# Design review: a minibinder against ATP phosphoribosyltransferase

The starting design is a 63-residue minibinder that lays its first and third helices and its C-terminal loop against ATP phosphoribosyltransferase from Pseudomonadota. All structures and outcomes here come from computed predictions, not measurements.

Target: MRASDVPTYVEHGAADFGVAGKDVLLEHGANHVYELLDLKIAQCKLMTAGVKDAPLPNRRLRIATKYVNVARAYFASQGQQVDVIKLYGSMELAPLVSLGDLIVDVVDTGNTLRANGLEARDHICDVSSRLIVNQVSYKRKFALLEPILDSFKNSIANA

Starting design: QYKIIYKNIVKIFGIKPEDHPEAKKILEEMKKIKDPTEEEANEFIGKYAHFYLRLKGFNKLIM

In binder helix 1, Ile12 rests against target Leu39, Ile41 and Ile156, and Phe13 meets target Phe152. Helix 3 sets Ile45, Tyr52 and Leu53 along a hydrophobic surface formed by target Phe17, Val19, Ile41, Ile148 and Phe152. The closing loop reaches target Ala15, Asp16 and Lys141. This design is the first lead, and mutations carry forward only when they improve on the current lead.

## Round 1: E43K

With E43K, predicted binding goes down. Binder Glu43 hydrogen-bonds to the backbone of target Ala3, whereas the lysine variant cannot be placed reliably. Losing that bond and bringing positive charge near target Arg2 are plausible causes.

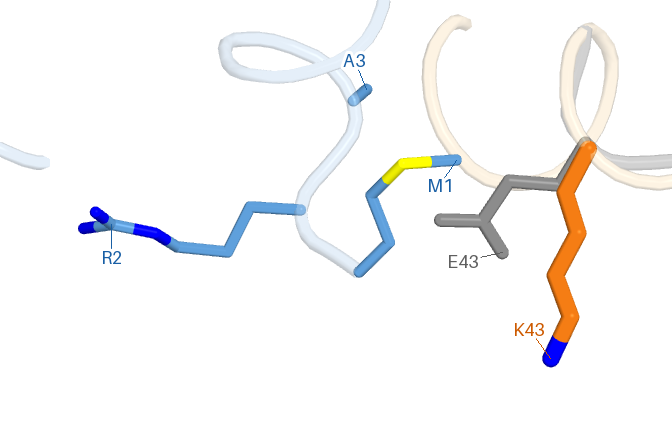
E43K beside target Met1, Arg2 and Ala3, with the old side chain gray, the new one orange and target residues blue. Throughout, dashed lines are the polar contacts of just the one model drawn; the discussion ignores those that don't recur across predictions.

## Round 2: F13L

With F13L in place, modelled binding is far weaker than for the current lead. Binder Phe13 lies against target Phe152, and with leucine the complex has no dependable arrangement. The smaller side chain probably cannot replace the contact between aromatic rings.

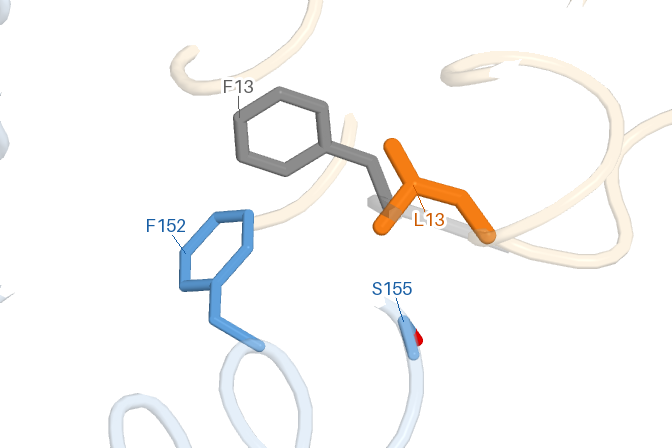
F13L with target Phe152 and Ser155.

## Round 3: G46I

The predicted consequence of G46I for complex formation is a large loss. Binder Gly46 only grazes target Val19, and the variant's placement is uncertain. A branched side chain may keep helix 3 from approaching the target strand.

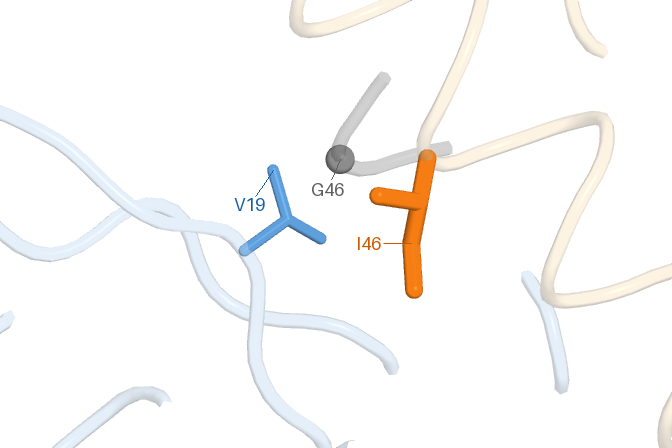
G46I with target Val19.

## Round 4: I45W

Expected binding drops sharply with I45W. Binder Ile45 fits against target Val19 and Ile41, while the tryptophan variant finds no convincing fit. Both residues are hydrophobic, so excess bulk is the likely problem.

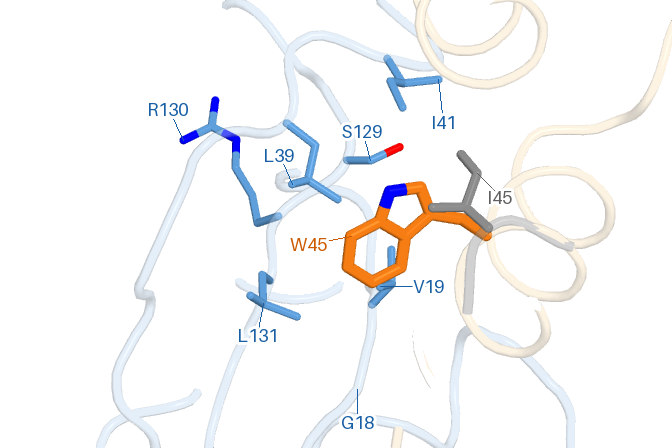
I45W laid onto the earlier design's pose, with target Val19, Leu39, Ile41 and Leu131.

## Round 5: Q1S

With Q1S, computed binding is stronger than for the current lead, and the variant replaces it. Binder Gln1 has no consistent partner, while serine brushes target Asp108. Elsewhere, binder Phe58 leaves target Lys141, and binder Lys60 loses contact with target Asp16 and its hydrogen bond to the target Gly13 backbone. These changes do not explain the gain.

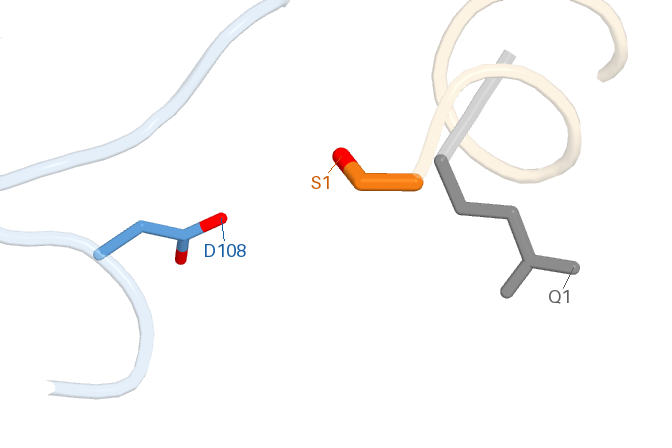
Q1S with target Asp108.

## Round 6: E43K+Y52L

E43K+Y52L brings a large predicted loss in complex formation. In the lead, binder Glu43 bonds to target Ala3 and binder Tyr52 touches target Phe152; the variant has no trustworthy placement. E43K is already unfavorable alone, so the leucine's share is unclear.

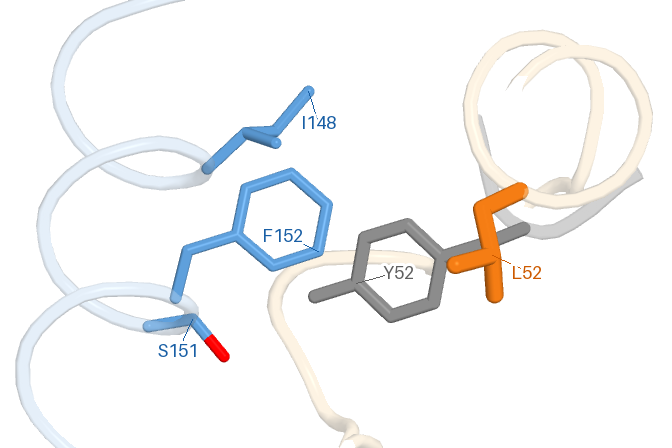
Y52L laid onto the earlier design's pose, with target Ile148, Ser151 and Phe152.

## Round 7: L61E

Predicted binding stays put with L61E. Binder Leu61 contacts target Lys141 and Leu144, and its backbone hydrogen-bonds to that lysine. Glutamate instead forms a salt bridge with target Lys141, which binder Phe58 also touches again, but sits near negatively charged target Asp16. Attraction may offset repulsion and lost packing. Leucine stays.

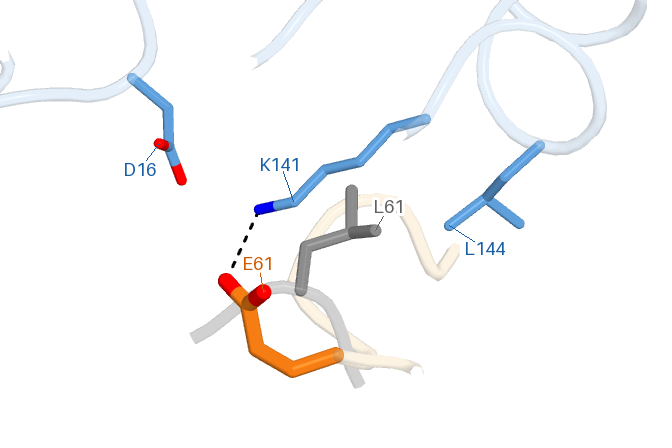
L61E with target Asp16, Lys141 and Leu144.

## Round 8: F13I+F58V

With F13I+F58V in place, modelled binding is much weaker than for the current lead. Binder Phe13 meets target Phe152, and binder Phe58 covers target Phe17, Leu145 and Ile148. Replacing both rings leaves the complex poorly defined. Round 2 makes position 13 a suspect, but neither mutation is isolated.

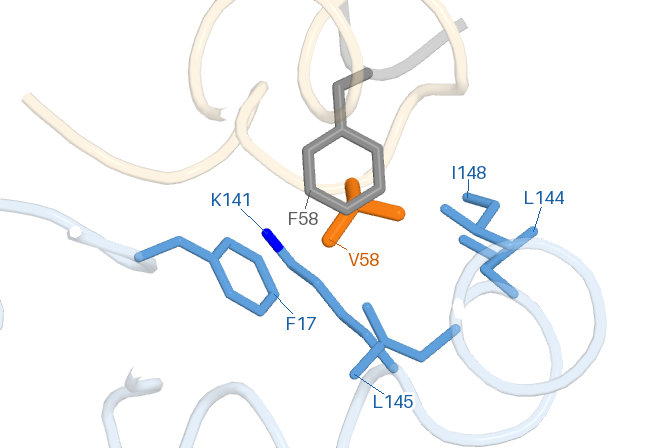
F58V with target Phe17, Leu145 and Ile148.

## Round 9: M63L

For complex formation, M63L means a predicted loss. Binder Met63 has no persistent contact in this lead. Leucine reaches target Tyr9 and Ala14, and binder Lys11 gains a hydrogen bond to the target Asn158 backbone. The added contacts leave the decline unexplained.

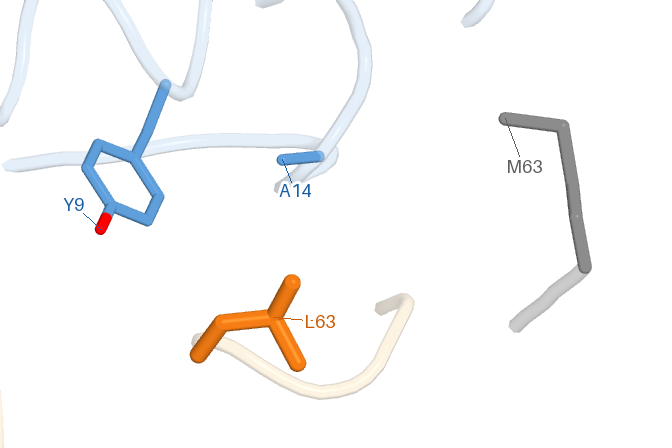
M63L with target Tyr9 and Ala14, the old binder laid onto the new pose.

## Round 10: A49L

Computed binding goes up with A49L, which joins Q1S in the lead. Binder Ala49 scarcely reaches target Val19, whereas leucine extends from helix 3 to target Val19, Leu131 and Phe152, apparently filling spare hydrophobic space. Binder Ile5, Ile12 and Tyr52 also gain contacts with target Ile41, Phe152 and Ile148, respectively, although binder Ile12 loses its backbone hydrogen bond to target Ser155.

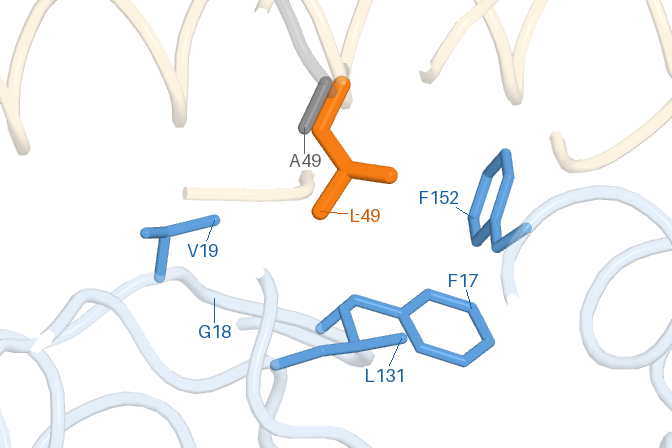
A49L with target Phe17, Val19, Leu131 and Phe152.

## Round 11: Y52E+M63Q

With Y52E+M63Q, expected binding is far weaker than for the current lead. Binder Glu52 keeps the tyrosine's contact with target Phe152 but not Ile148. Binder Met63, now lying against target Met1, Val6 and Ala15, gives way to a glutamine with no stable partner. Binder Ile12 also leaves target Phe152. Reduced hydrophobic packing may be responsible, but the two mutations cannot be separated.

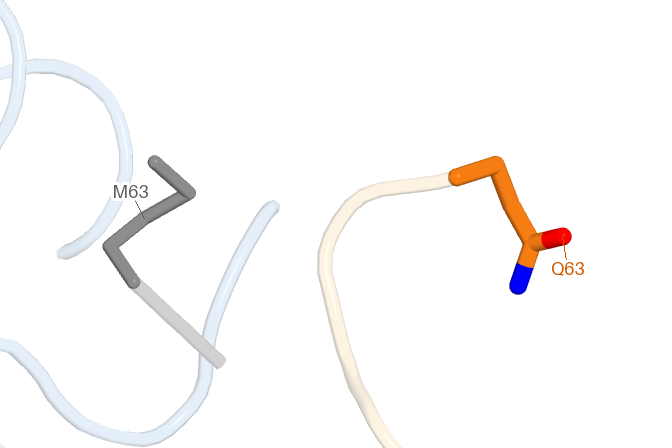
M63Q, the old binder laid onto the new pose, with no target residue near enough to draw.

## Round 12: E38N

E38N makes essentially no predicted difference to complex formation. Binder Glu38 touches target Cys44 near the like-charged target Asp23. Asparagine keeps the cysteine contact, removes the charge and hydrogen-bonds to the target Ala42 backbone. That bond may only repay the cost of shedding water, and the mutation is not kept.

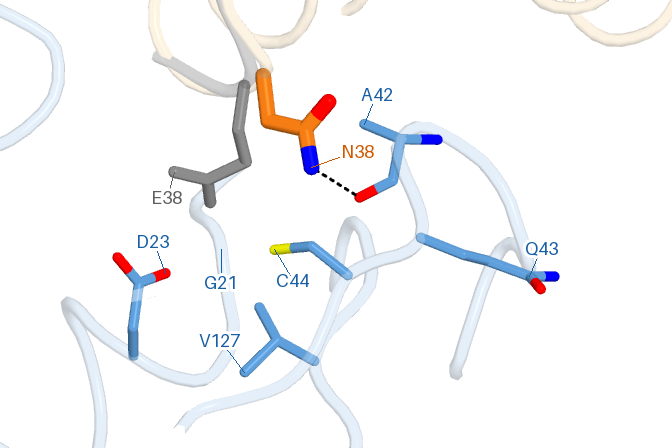
E38N with target Asp23, Ala42 and Cys44.

## Round 13: Y52K

Modelled binding holds steady with Y52K, so tyrosine stays. Binder Lys52 loses target Ile148 but still meets target Phe152, presumably through its long aliphatic stem. Losing the isoleucine contact is therefore unlikely to explain round 11 by itself.

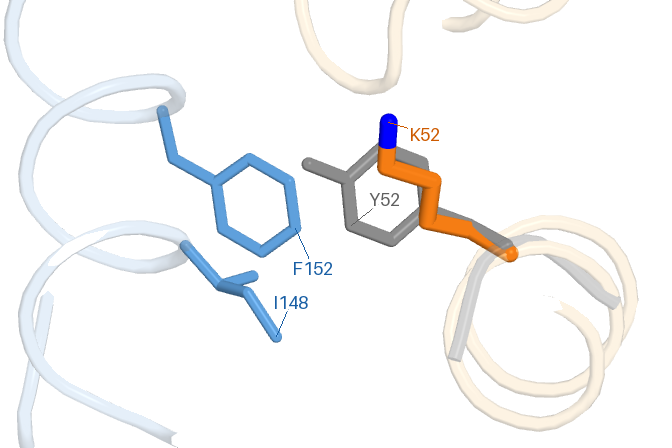
Y52K with target Ile148 and Phe152.

## Round 14: I9W+F58Y

With I9W+F58Y in place, predicted binding is weaker than for the current lead. Binder Ile9 lightly touches target Ile41, while tryptophan finds no regular partner. Binder Tyr58 retains target Phe17, Leu144 and Leu145 but exchanges Ile148 for Lys141. Binder Ile5 and Tyr52 lose target Ile41 and Ile148, respectively, while binder Ile12 regains its bond to target Ser155. Either mutation could cause the decline.

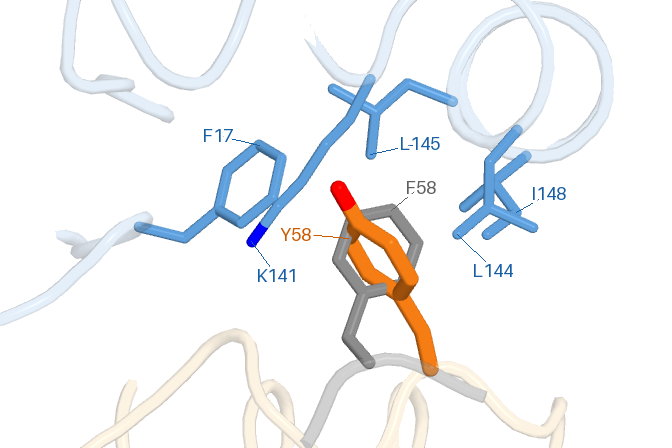
F58Y with target Phe17, Lys141, Leu144, Leu145 and Ile148.

## Round 15: N42Y

The computed effect of N42Y on complex formation is a large loss. Binder Asn42 hydrogen-bonds to Ser129 on a target strand, and the variant cannot be positioned with confidence. Tyrosine is probably too large to preserve this close polar contact.

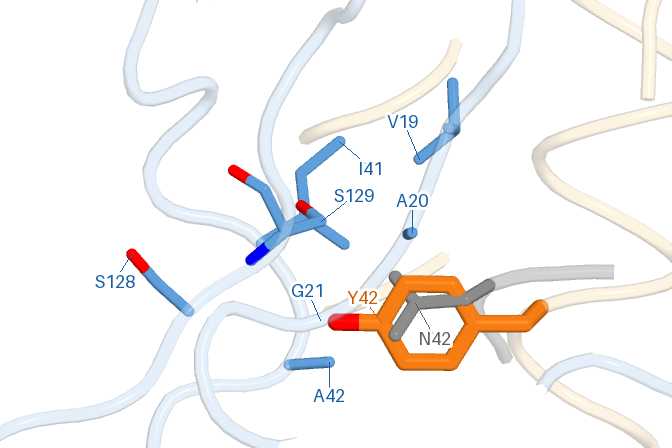
N42Y with target Val19, Ile41 and Ser129.

## Round 16: E38I+K60E

Predicted binding rises with E38I+K60E, and both enter the lead. Binder Ile38 keeps the contact with target Cys44 without placing a negative charge beside target Asp23. Binder Lys60 touches target Asp16, whereas Glu60 hydrogen-bonds through its backbone to target Lys141. Better charge matching may help, though neither mutation is isolated and removing the charge with E38N brings no gain.

Elsewhere, binder Ile9 replaces Ile5 against target Ile41, and binder Ile12 recovers its bond to target Ser155. Binder Leu49 and Met63 lose target Val19 and Met1, respectively.

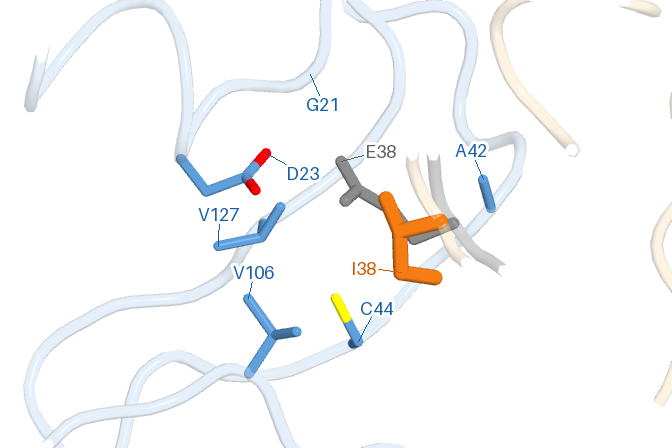
E38I with target Asp23, Cys44, Val106 and Val127.

## Round 17: F58Y

With F58Y alone, modelled binding is about the same as for the current lead, which keeps phenylalanine. Binder Phe58 now touches target Pro147 and Ile148; tyrosine retains only the latter, and binder Leu61 loses target Leu144. This tolerance points toward I9W in round 14, although the lead has since changed.

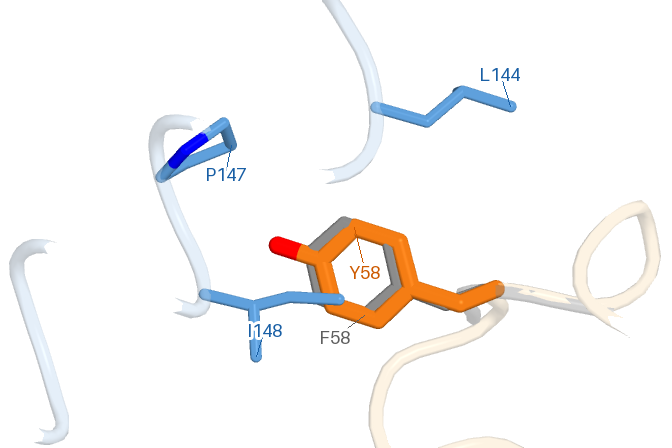
F58Y with target Leu144, Pro147 and Ile148.

## The resulting design: Q1S+E38I+A49L+K60E

The best design is the round 16 variant. Its predicted binding is far better than that of the start, and its interface is modelled with confidence.

Final sequence: SYKIIYKNIVKIFGIKPEDHPEAKKILEEMKKIKDPTIEEANEFIGKYLHFYLRLKGFNELIM

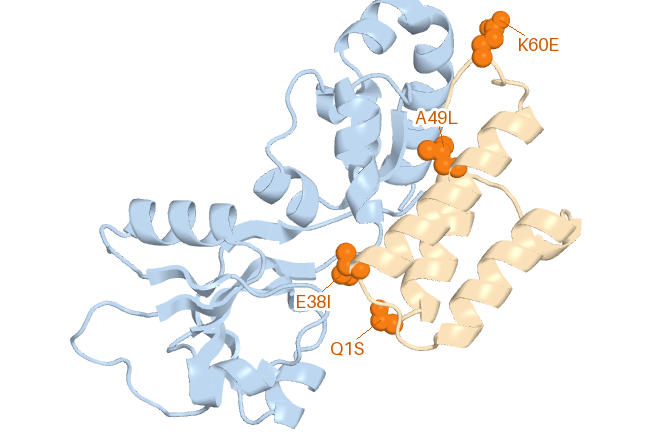
The whole final complex, with the target pale blue, the binder pale orange and side chains that differ from the start as orange spheres.

## What this target wants from a binder

The predictions favor a closely fitted hydrophobic face over target Phe17, Val19, Ile41 and Phe152. Binder Ile12, Phe13, Ile45, Leu49 and Leu53 supply it, with phenylalanine preferred to leucine at 13 and leucine to alanine at 49. Beside this face, they favor binder Asn42 bonding to target Ser129 and binder Glu43 bonding to the target Ala3 backbone.

At the binder's edges, Ile38 and Glu60 are favored as a pair, and Ser1 for reasons that remain unclear. Lys52, Tyr58 and Glu61 are each tolerated. The predictions argue against lysine at binder position 43 and leucine at 63, and strongly against added bulk at 42, 45 and 46, where helix 3 appears to have little room against the target's strands.